A glutamine on a helical face of the target, a bacterial antibiotic biosynthesis monooxygenase, lay amid several side chains of the starting binder, a 116-residue nanobody. Structures and outcomes here all came from prediction rather than measurement, and real binding may differ.

Target sequence: MSNALTWIVLMSVRDGELDNARTLMREMVESTQAEPGTLAYEWFLTEDSSTCHLYERYADSDAAMVHIGTFGQKYAERFMGCFEPTNVHVYGEPSAEARTALDEFDATYFGTFGGFFR

Starting nanobody: QVQLQESGGGLVQPGGSLRLSCAASGDIFSIFLVGWYRQSPGKQRELVATIFSSGYTAHVYSVKGRFTISRENAKNAWYLQMNSLKPEDTGVYYCHAVGRGFKSSWGQGTQVTVSS

Predicted complex (target, then binder):
Amino acid sequence: MSNALTWIVLMSVRDGELDNARTLMREMVESTQAEPGTLAYEWFLTEDSSTCHLYERYADSDAAMVHIGTFGQKYAERFMGCFEPTNVHVYGEPSAEARTALDEFDATYFGTFGGFFR
Amino acid sequence: QVQLQESGGGLVQPGGSLRLSCAASGDIFSIFLVGWYRQSPGKQRELVATIFSSGYTAHVYSVKGRFTISRENAKNAWYLQMNSLKPEDTGVYYCHAVGRGFKSSWGQGTQVTVSS
């Protein structure tokens, strides 16, 4: 079965930070496009621009660790200045190392119940 | 808060080696990531290597195979072993820690000069 990890970050956009959030999002997308193990990285915004969801999919836990390391080192402080995360929902079976890293985000874990992706 | 102190920089000839150390104090159990950055003259600070609290490492730049980040398991210290040094490795090297709440802490830097 798939070793893929998927998660969604649910967050609000902080008051007055939308332009900074857009700039940061574009930088993070560009950086993430260079990651060979990142299969999806999509940002979604409500019509009033107050709520943002980020959908991420990684080929495996090692690919996820590459992204988490880059995020933590380069973007995390700015990210917390633009967004207020409320939930991180993780889907799949993370390795022990990936789970330890995702726990820093107060993640909630959902193991595979069924289904497929193409 | 986390306080970081780098050491081990200096003047070295091309092909030589140096071992940089980063000692942490304060809220050390909150540290999630430690990385080394370098700032070459006239350039922006760039990430060189990262290590997670689990011991998982990544070397994100062309220093792969020459530089190795590591952690002393029983201590609050991290190292960057730099081998086969080249003049282009000259710069100020900074230790960077990311802790609880993704708060970043920087050391003051240590100068590495690779010159004949």

Numbering is sequential along each chain, not by an antibody scheme. The glutamine, target Q73, hydrogen-bonded with binder H96 and, through its backbone, with Y37, while L47 and T50 packed against it. In CDR1, F32 met target A101 and E104, and L33 lay over target G69 and G72. In CDR2, F52 covered target M65, I68, G69 and A101, and Y56 met target M65 and E97. In CDR3, F102 rested on target A76, M80 and F105. Each step mutated the parent, meaning the best nanobody so far, and was compared with it.

Per the model, L33->I + S53->K + V98->I, in step 1, probably lowered affinity sharply. No reliable complex emerged, and the parent was kept. S53 had lacked stable contact, and V98 had only grazed target G72 and Q73. Isoleucine branches closer to the backbone than leucine, so I33 may have fitted poorly over the target's glycines, though no mutation was isolated.

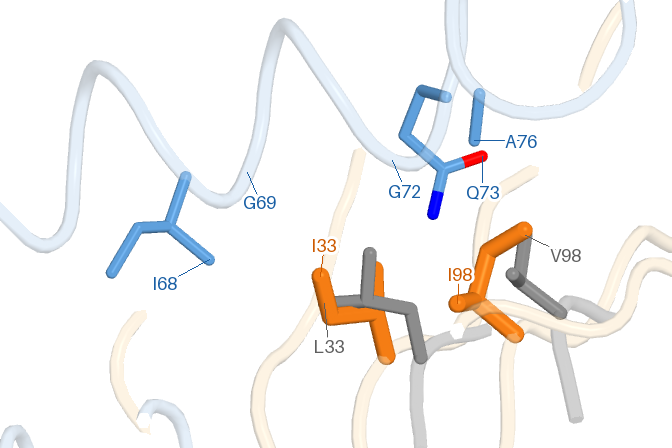
L33->I and V98->I near target G69, G72 and Q73, with old side chains gray, new ones orange and target residues blue. Dashes in these pictures mark polar contacts in a single prediction; the discussion ignores those that don't recur across predictions.

With L33->I + T50->D + Y56->R, in step 2, the predicted interaction suffered badly. The variant found no dependable pose and was dropped. Besides repeating I33, it charged two CDR2 positions that had packed on the target. Aspartate at 50, beside target Q73, may have been costly to shield from water.

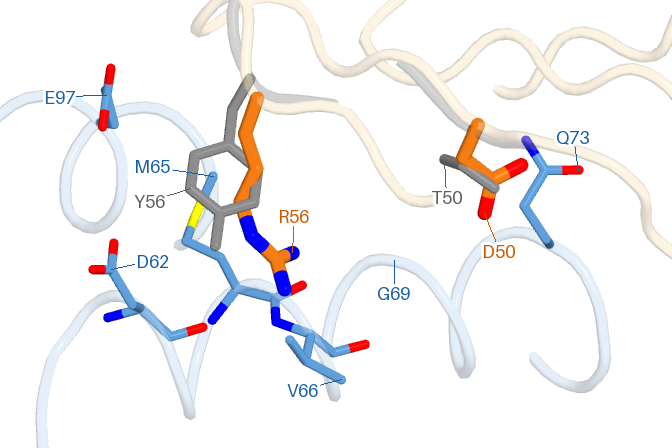
Y56->R and T50->D overlaid on the parent's pose, near target D62, M65, Q73 and E97.

Step 3, Y56->R + G101->W, probably gave a worse binder and was not kept. R56 retained target M65 and formed salt bridges with D62 and E97. Where G101 had brushed target M80, W101 packed on P85 and F105 and hydrogen-bonded with D106 and the E104 backbone. Binder L33 and S54 also gained contacts. However, packing was lost between binder F52 and target A101, H96 and Q73, and F102 and M80, suggesting that the new contacts came at the expense of the central fit.

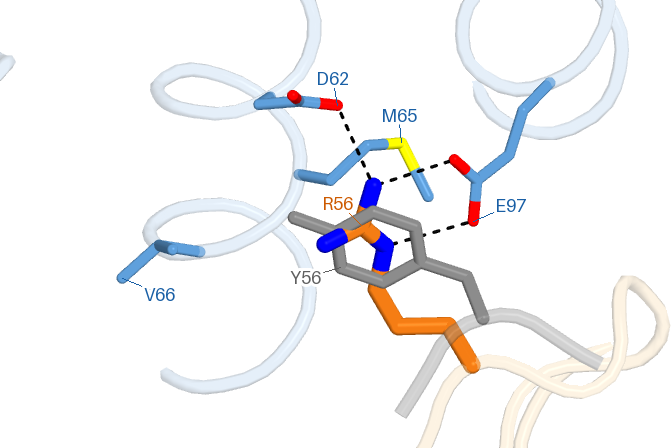
Y56->R beside target D62, M65, V66 and E97.

In step 4, the sequence containing F52->M + S104->H was predicted to bind far more loosely. It had no trustworthy pose and was discarded. S104 had only skimmed target E77, whereas F52 had covered the nonpolar patch around target M65 and I68. Flexible methionine may have been a poor substitute for that flat ring.

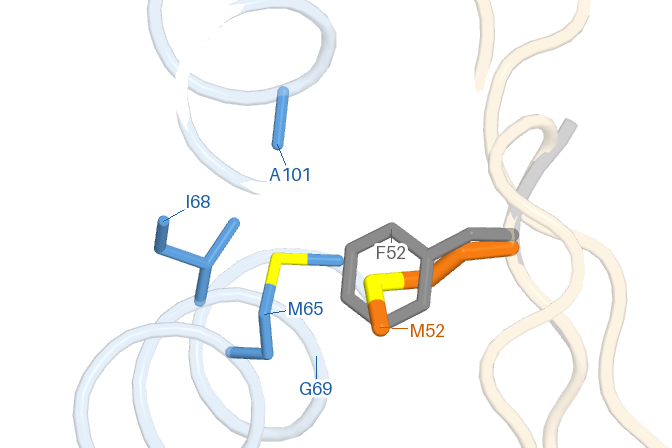
F52->M overlaid on the parent's pose, near target M65, I68, G69 and A101.

What F29->S + S54->A + Y56->F did in step 5 was to cut predicted affinity steeply, leaving no settled complex and the parent in place. F29 had made no lasting contact, S54 had grazed target E97, and position 56 lost only a hydroxyl. The contacts did not explain the result, although F29 may have supported the shape of CDR1.

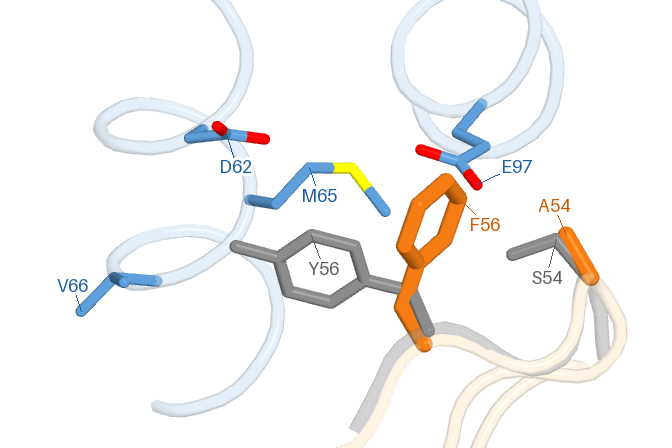
Y56->F and S54->A overlaid on the parent's pose, near target D62, M65 and E97.

Binding after V34->L + F52->L + Y56->D, in step 6, was computed to be much weaker. The variant could not be placed reliably and was dropped. V34 had been at the fringe of target Q73. The CDR2 mutations removed both rings from target M65, and D56 would probably have been repelled by target D62 and E97.

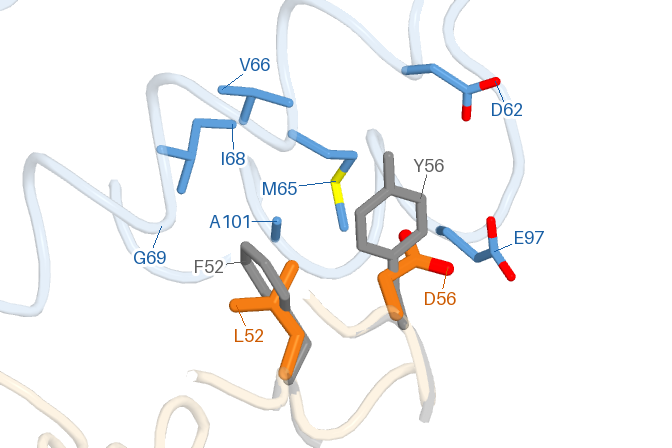
F52->L and Y56->D overlaid on the parent's pose, near target D62, M65, I68 and E97.

According to the model, S54->V + Y56->F + A58->L, in step 7, probably raised affinity, and this variant became the parent. V54 packed on target E97 and T100, where serine had hardly reached. F56 kept target M65 and E97 and added D62, while L58 reached target V66, which alanine had not held. Larger nonpolar side chains seemed to extend the CDR2 footprint. Y56->F had also appeared in step 5, so it could not alone account for both outcomes.

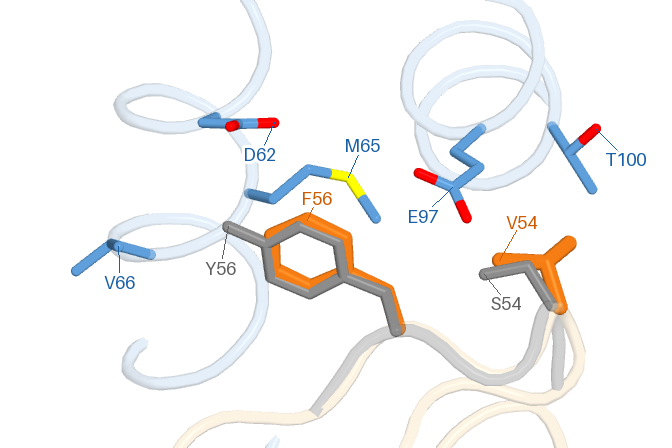
Y56->F and S54->V beside target D62, M65, E97 and T100.

With G101->E + K103->R, in step 8, the modelled interaction benefited, and both CDR3 mutations were carried forward. E101, like the glycine, only brushed target M80. R103 came into slight contact with target E77, which lysine had not steadily reached, and binder Y37 gained a hydrogen bond to target Q73. Charge attraction to E77 may have helped, but these modest changes explained the gain only in part.

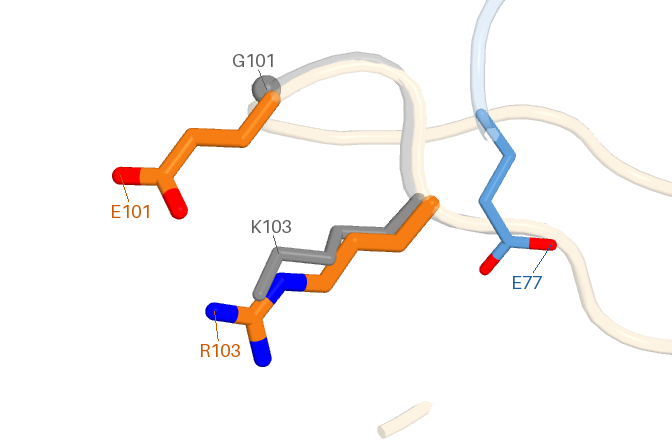
G101->E and K103->R, shown with target E77.

Step 9, F32->Y + G35->F + T50->A, probably produced a far worse binder, with no credible pose, and was rejected. The parent's F32 had packed on target I68, A101 and E104, and tyrosine added a polar hydroxyl there. Around target Q73, alanine cut back the packing surface of T50, while a ring at the marginal G35 may have crowded the glutamine.

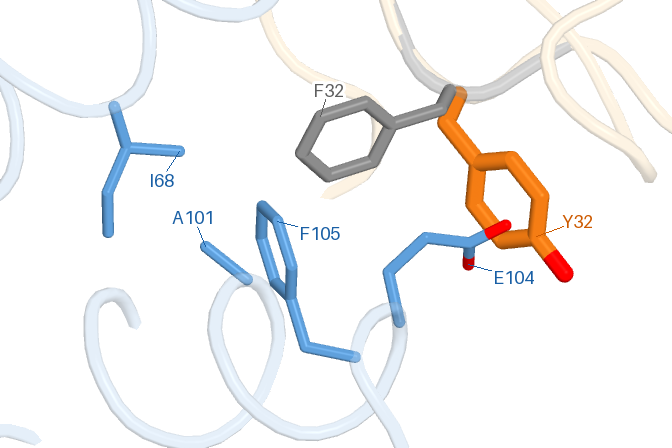
F32->Y overlaid on the parent's pose, near target I68, A101, E104 and F105.

In step 10, the sequence containing S30->D + F52->N + F56->N was expected to bind much less tightly. No stable placement was found, and the parent stayed. S30 had made no consistent contact. Small, polar asparagines probably could not replace the rings that had covered target M65 and its neighbours.

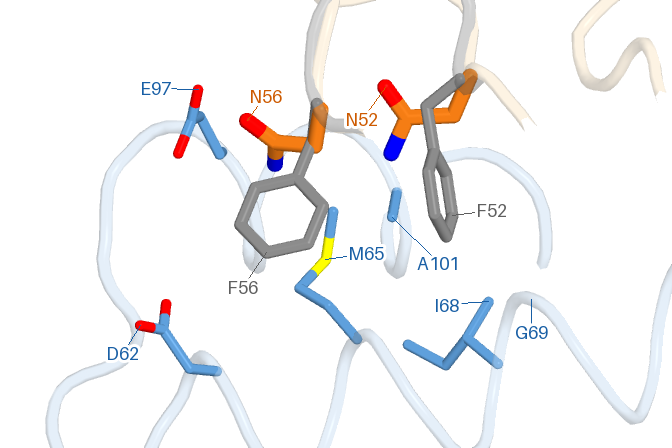
F52->N and F56->N overlaid on the parent's pose, near target M65, I68, G69 and E97.

The effect of S30->R + G35->Y + R103->H, in step 11, was a large fall in predicted affinity. The pose became uncertain and the variant was set aside. S30 and R103 had contributed little direct contact, although histidine gave up most of the positive charge near target E77. A ring at 35 may again have lacked room beside target Q73.

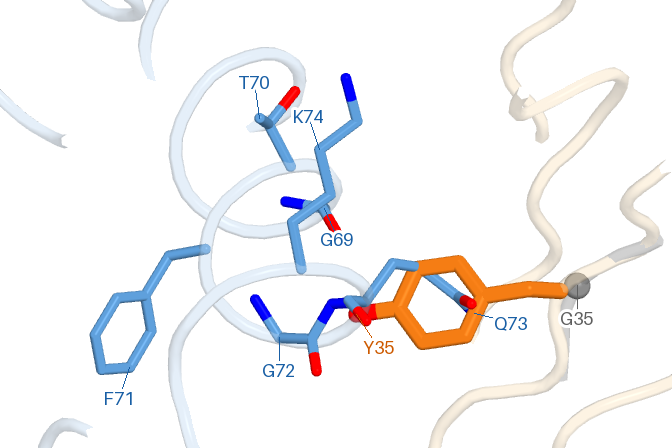
G35->Y overlaid on the parent's pose, near target G69, G72, Q73 and K74.

Binding after L33->I + S53->K + F56->Y, in step 12, was predicted to be far weaker, so the parent stood. Here a pose survived. I33 packed on target Q73 instead of G72, and the formerly free position 53 grazed target E104. Y56 kept target M65 and E97 and hydrogen-bonded with D62, but binder V54 lost its packing on E97. As in steps 1 and 2, isoleucine may have failed to reproduce leucine's fit over the helix.

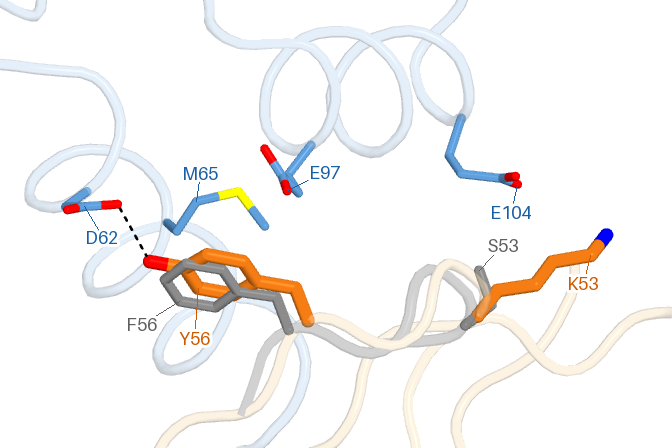
F56->Y and S53->K beside target D62, M65, E97 and E104.

Per the model, F32->M + L33->Y + T50->S, in step 13, probably reduced affinity greatly. It yielded no reliable complex and was dropped. Each mutation altered a packing residue: the ring on target I68 became a flexible chain, the leucine on G72 became bulkier, and the threonine on Q73 lost its methyl group. Their effects could not be separated.

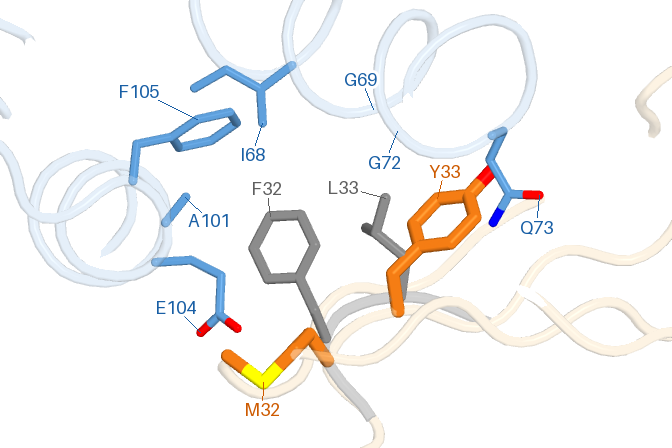
F32->M and L33->Y overlaid on the parent's pose, near target I68, G72, Q73 and E104.

With V34->L + G35->A + F52->D, in step 14, the computed interaction suffered severely, leaving no convincing pose and the parent unchanged. The CDR1 mutations enlarged residues at the edge of target Q73. Aspartate at 52 brought a charge to the nonpolar patch of target M65, I68 and A101, a likely mismatch.

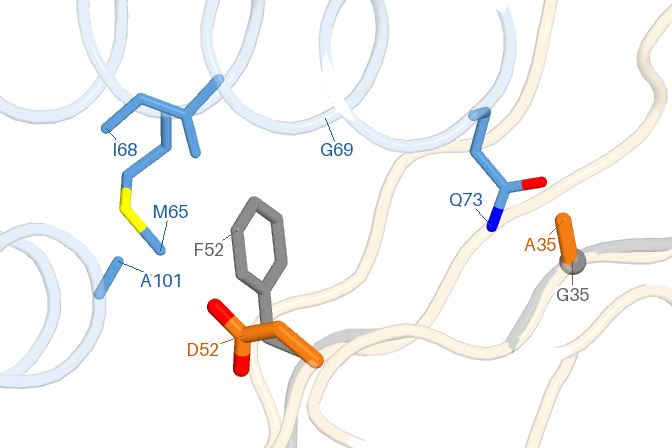
F52->D and G35->A overlaid on the parent's pose, near target M65, I68, Q73 and A101.

Step 15, G35->M + T50->W + H96->N, probably made a much poorer binder. It lacked a dependable pose and was not retained. All these positions bordered target Q73. Methionine and tryptophan may have filled the space the glutamine needed, while the shorter asparagine may have missed the hydrogen bond that H96 had made.

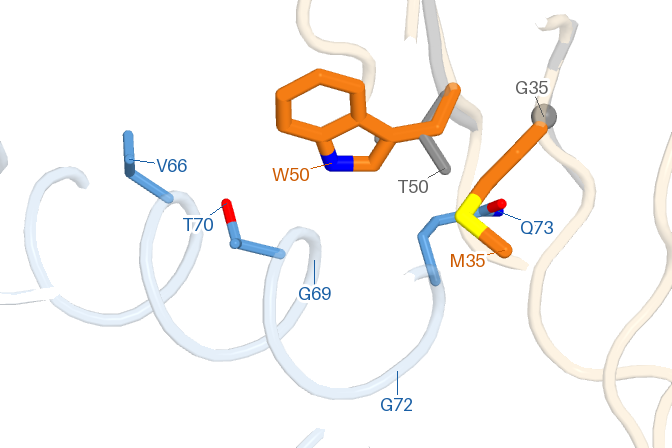
T50->W and G35->M overlaid on the parent's pose, near target V66, G69, G72 and Q73.

In step 16, the sequence containing F32->W + F56->K + F102->M was predicted to bind more tightly and became the parent. W32 kept target I68 and E104, gave up A101 and reached G72 and F105. K56 still packed on target M65 and E97 but now formed a salt bridge with D62, its long chain and charged tip apparently suiting that mixed surface. M102 retained target A76, M80 and F105 while losing E104, and binder L33 gained target Q73. The credit belonged to the set.

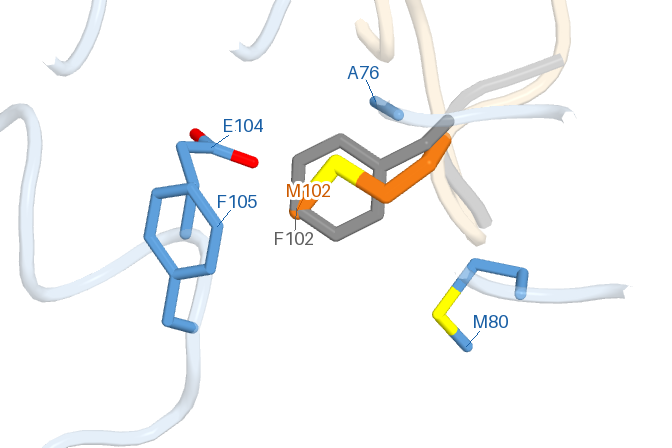
F102->M beside target A76, M80, E104 and F105.

What G35->S + E101->S did in step 17 was to lower modelled affinity sharply, and neither mutation was kept. S35 packed on target Q73, which glycine had only skimmed, and S101 lost the faint contact with target M80. Binder T50 and S104 gained hydrogen bonds to target Q73 and E77, respectively, but L33 lost its packing on G69, G72 and Q73. Even a small side chain at 35 may have lifted the neighbouring leucine off the helix.

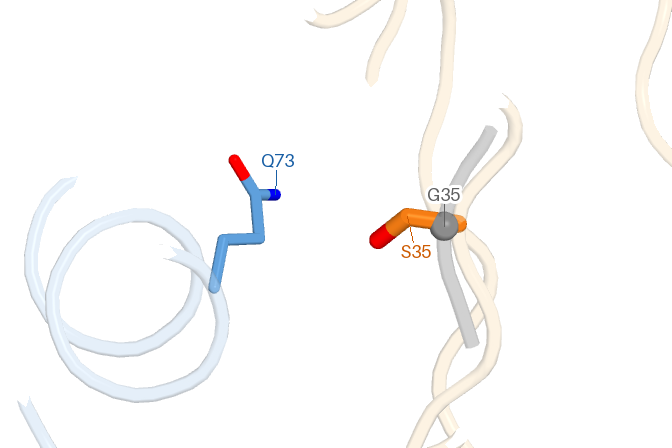
G35->S beside target Q73.

Binding after V34->L + G35->R + F52->Y, in step 18, was expected to be far weaker, with no secure pose, and the parent remained. Leucine and arginine added bulk near target Q73, with arginine also bringing like charge toward target K74. Tyrosine preserved the ring at 52 but added a hydroxyl at a nonpolar patch.

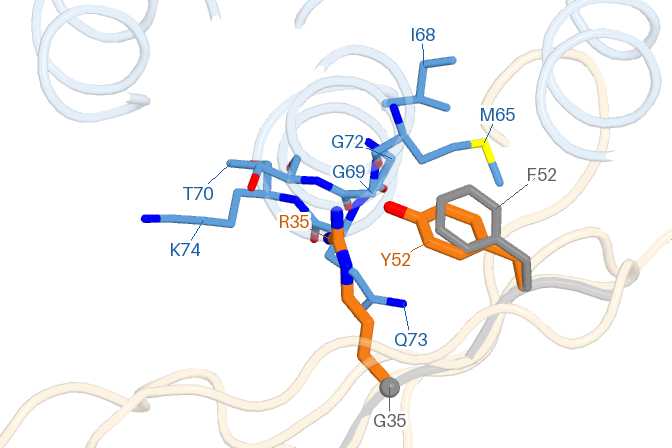
F52->Y and G35->R overlaid on the parent's pose, near target M65, I68, Q73 and K74.

The best design overall came from step 16. It carried F32->W + S54->V + Y56->K + A58->L + G101->E + F102->M + K103->R, had a confidently modelled interface and was predicted to bind far better than the start.

Final nanobody: QVQLQESGGGLVQPGGSLRLSCAASGDIFSIWLVGWYRQSPGKQRELVATIFSVGKTLHVYSVKGRFTISRENAKNAWYLQMNSLKPEDTGVYYCHAVGREMRSSWGQGTQVTVSS

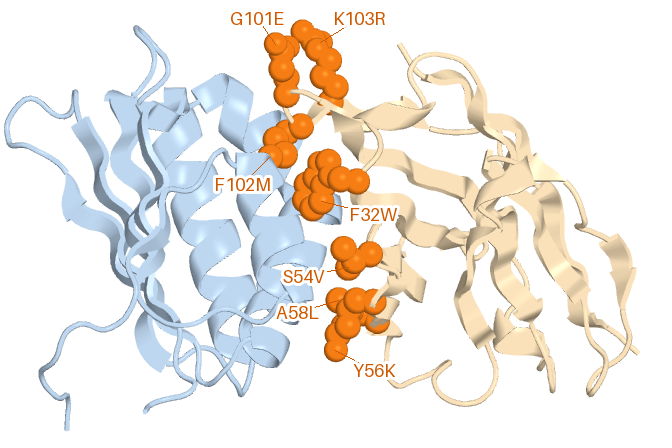
The final complex, with the target pale blue, the binder pale orange and side chains that differ from the start as orange spheres.

The predictions favored a close fit around target Q73, with binder Y37 and H96 supplying hydrogen bonds, L47 and T50 packing alongside, and G35 leaving room. They favored L33 over the target's glycines and F52 on the M65 and I68 patch. Every variant altering 33, 35, 50 or 52 fared far worse, although always with other mutations present.

Around that core, the favored designs had tryptophan or phenylalanine at 32, nonpolar V54 and L58 reaching target T100 and V66, and methionine or phenylalanine at 102 against target A76, M80 and F105. Position 56 appeared to need enough length to pack on target M65. Lysine there added a salt bridge in the best design, though arginine's salt bridges had not ensured a gain. E101 and R103 were retained despite little direct contact. The predictions argued against any side chain at 35, polar groups at 52, short polar or acidic residues at 56, and new contacts that displaced the central packing.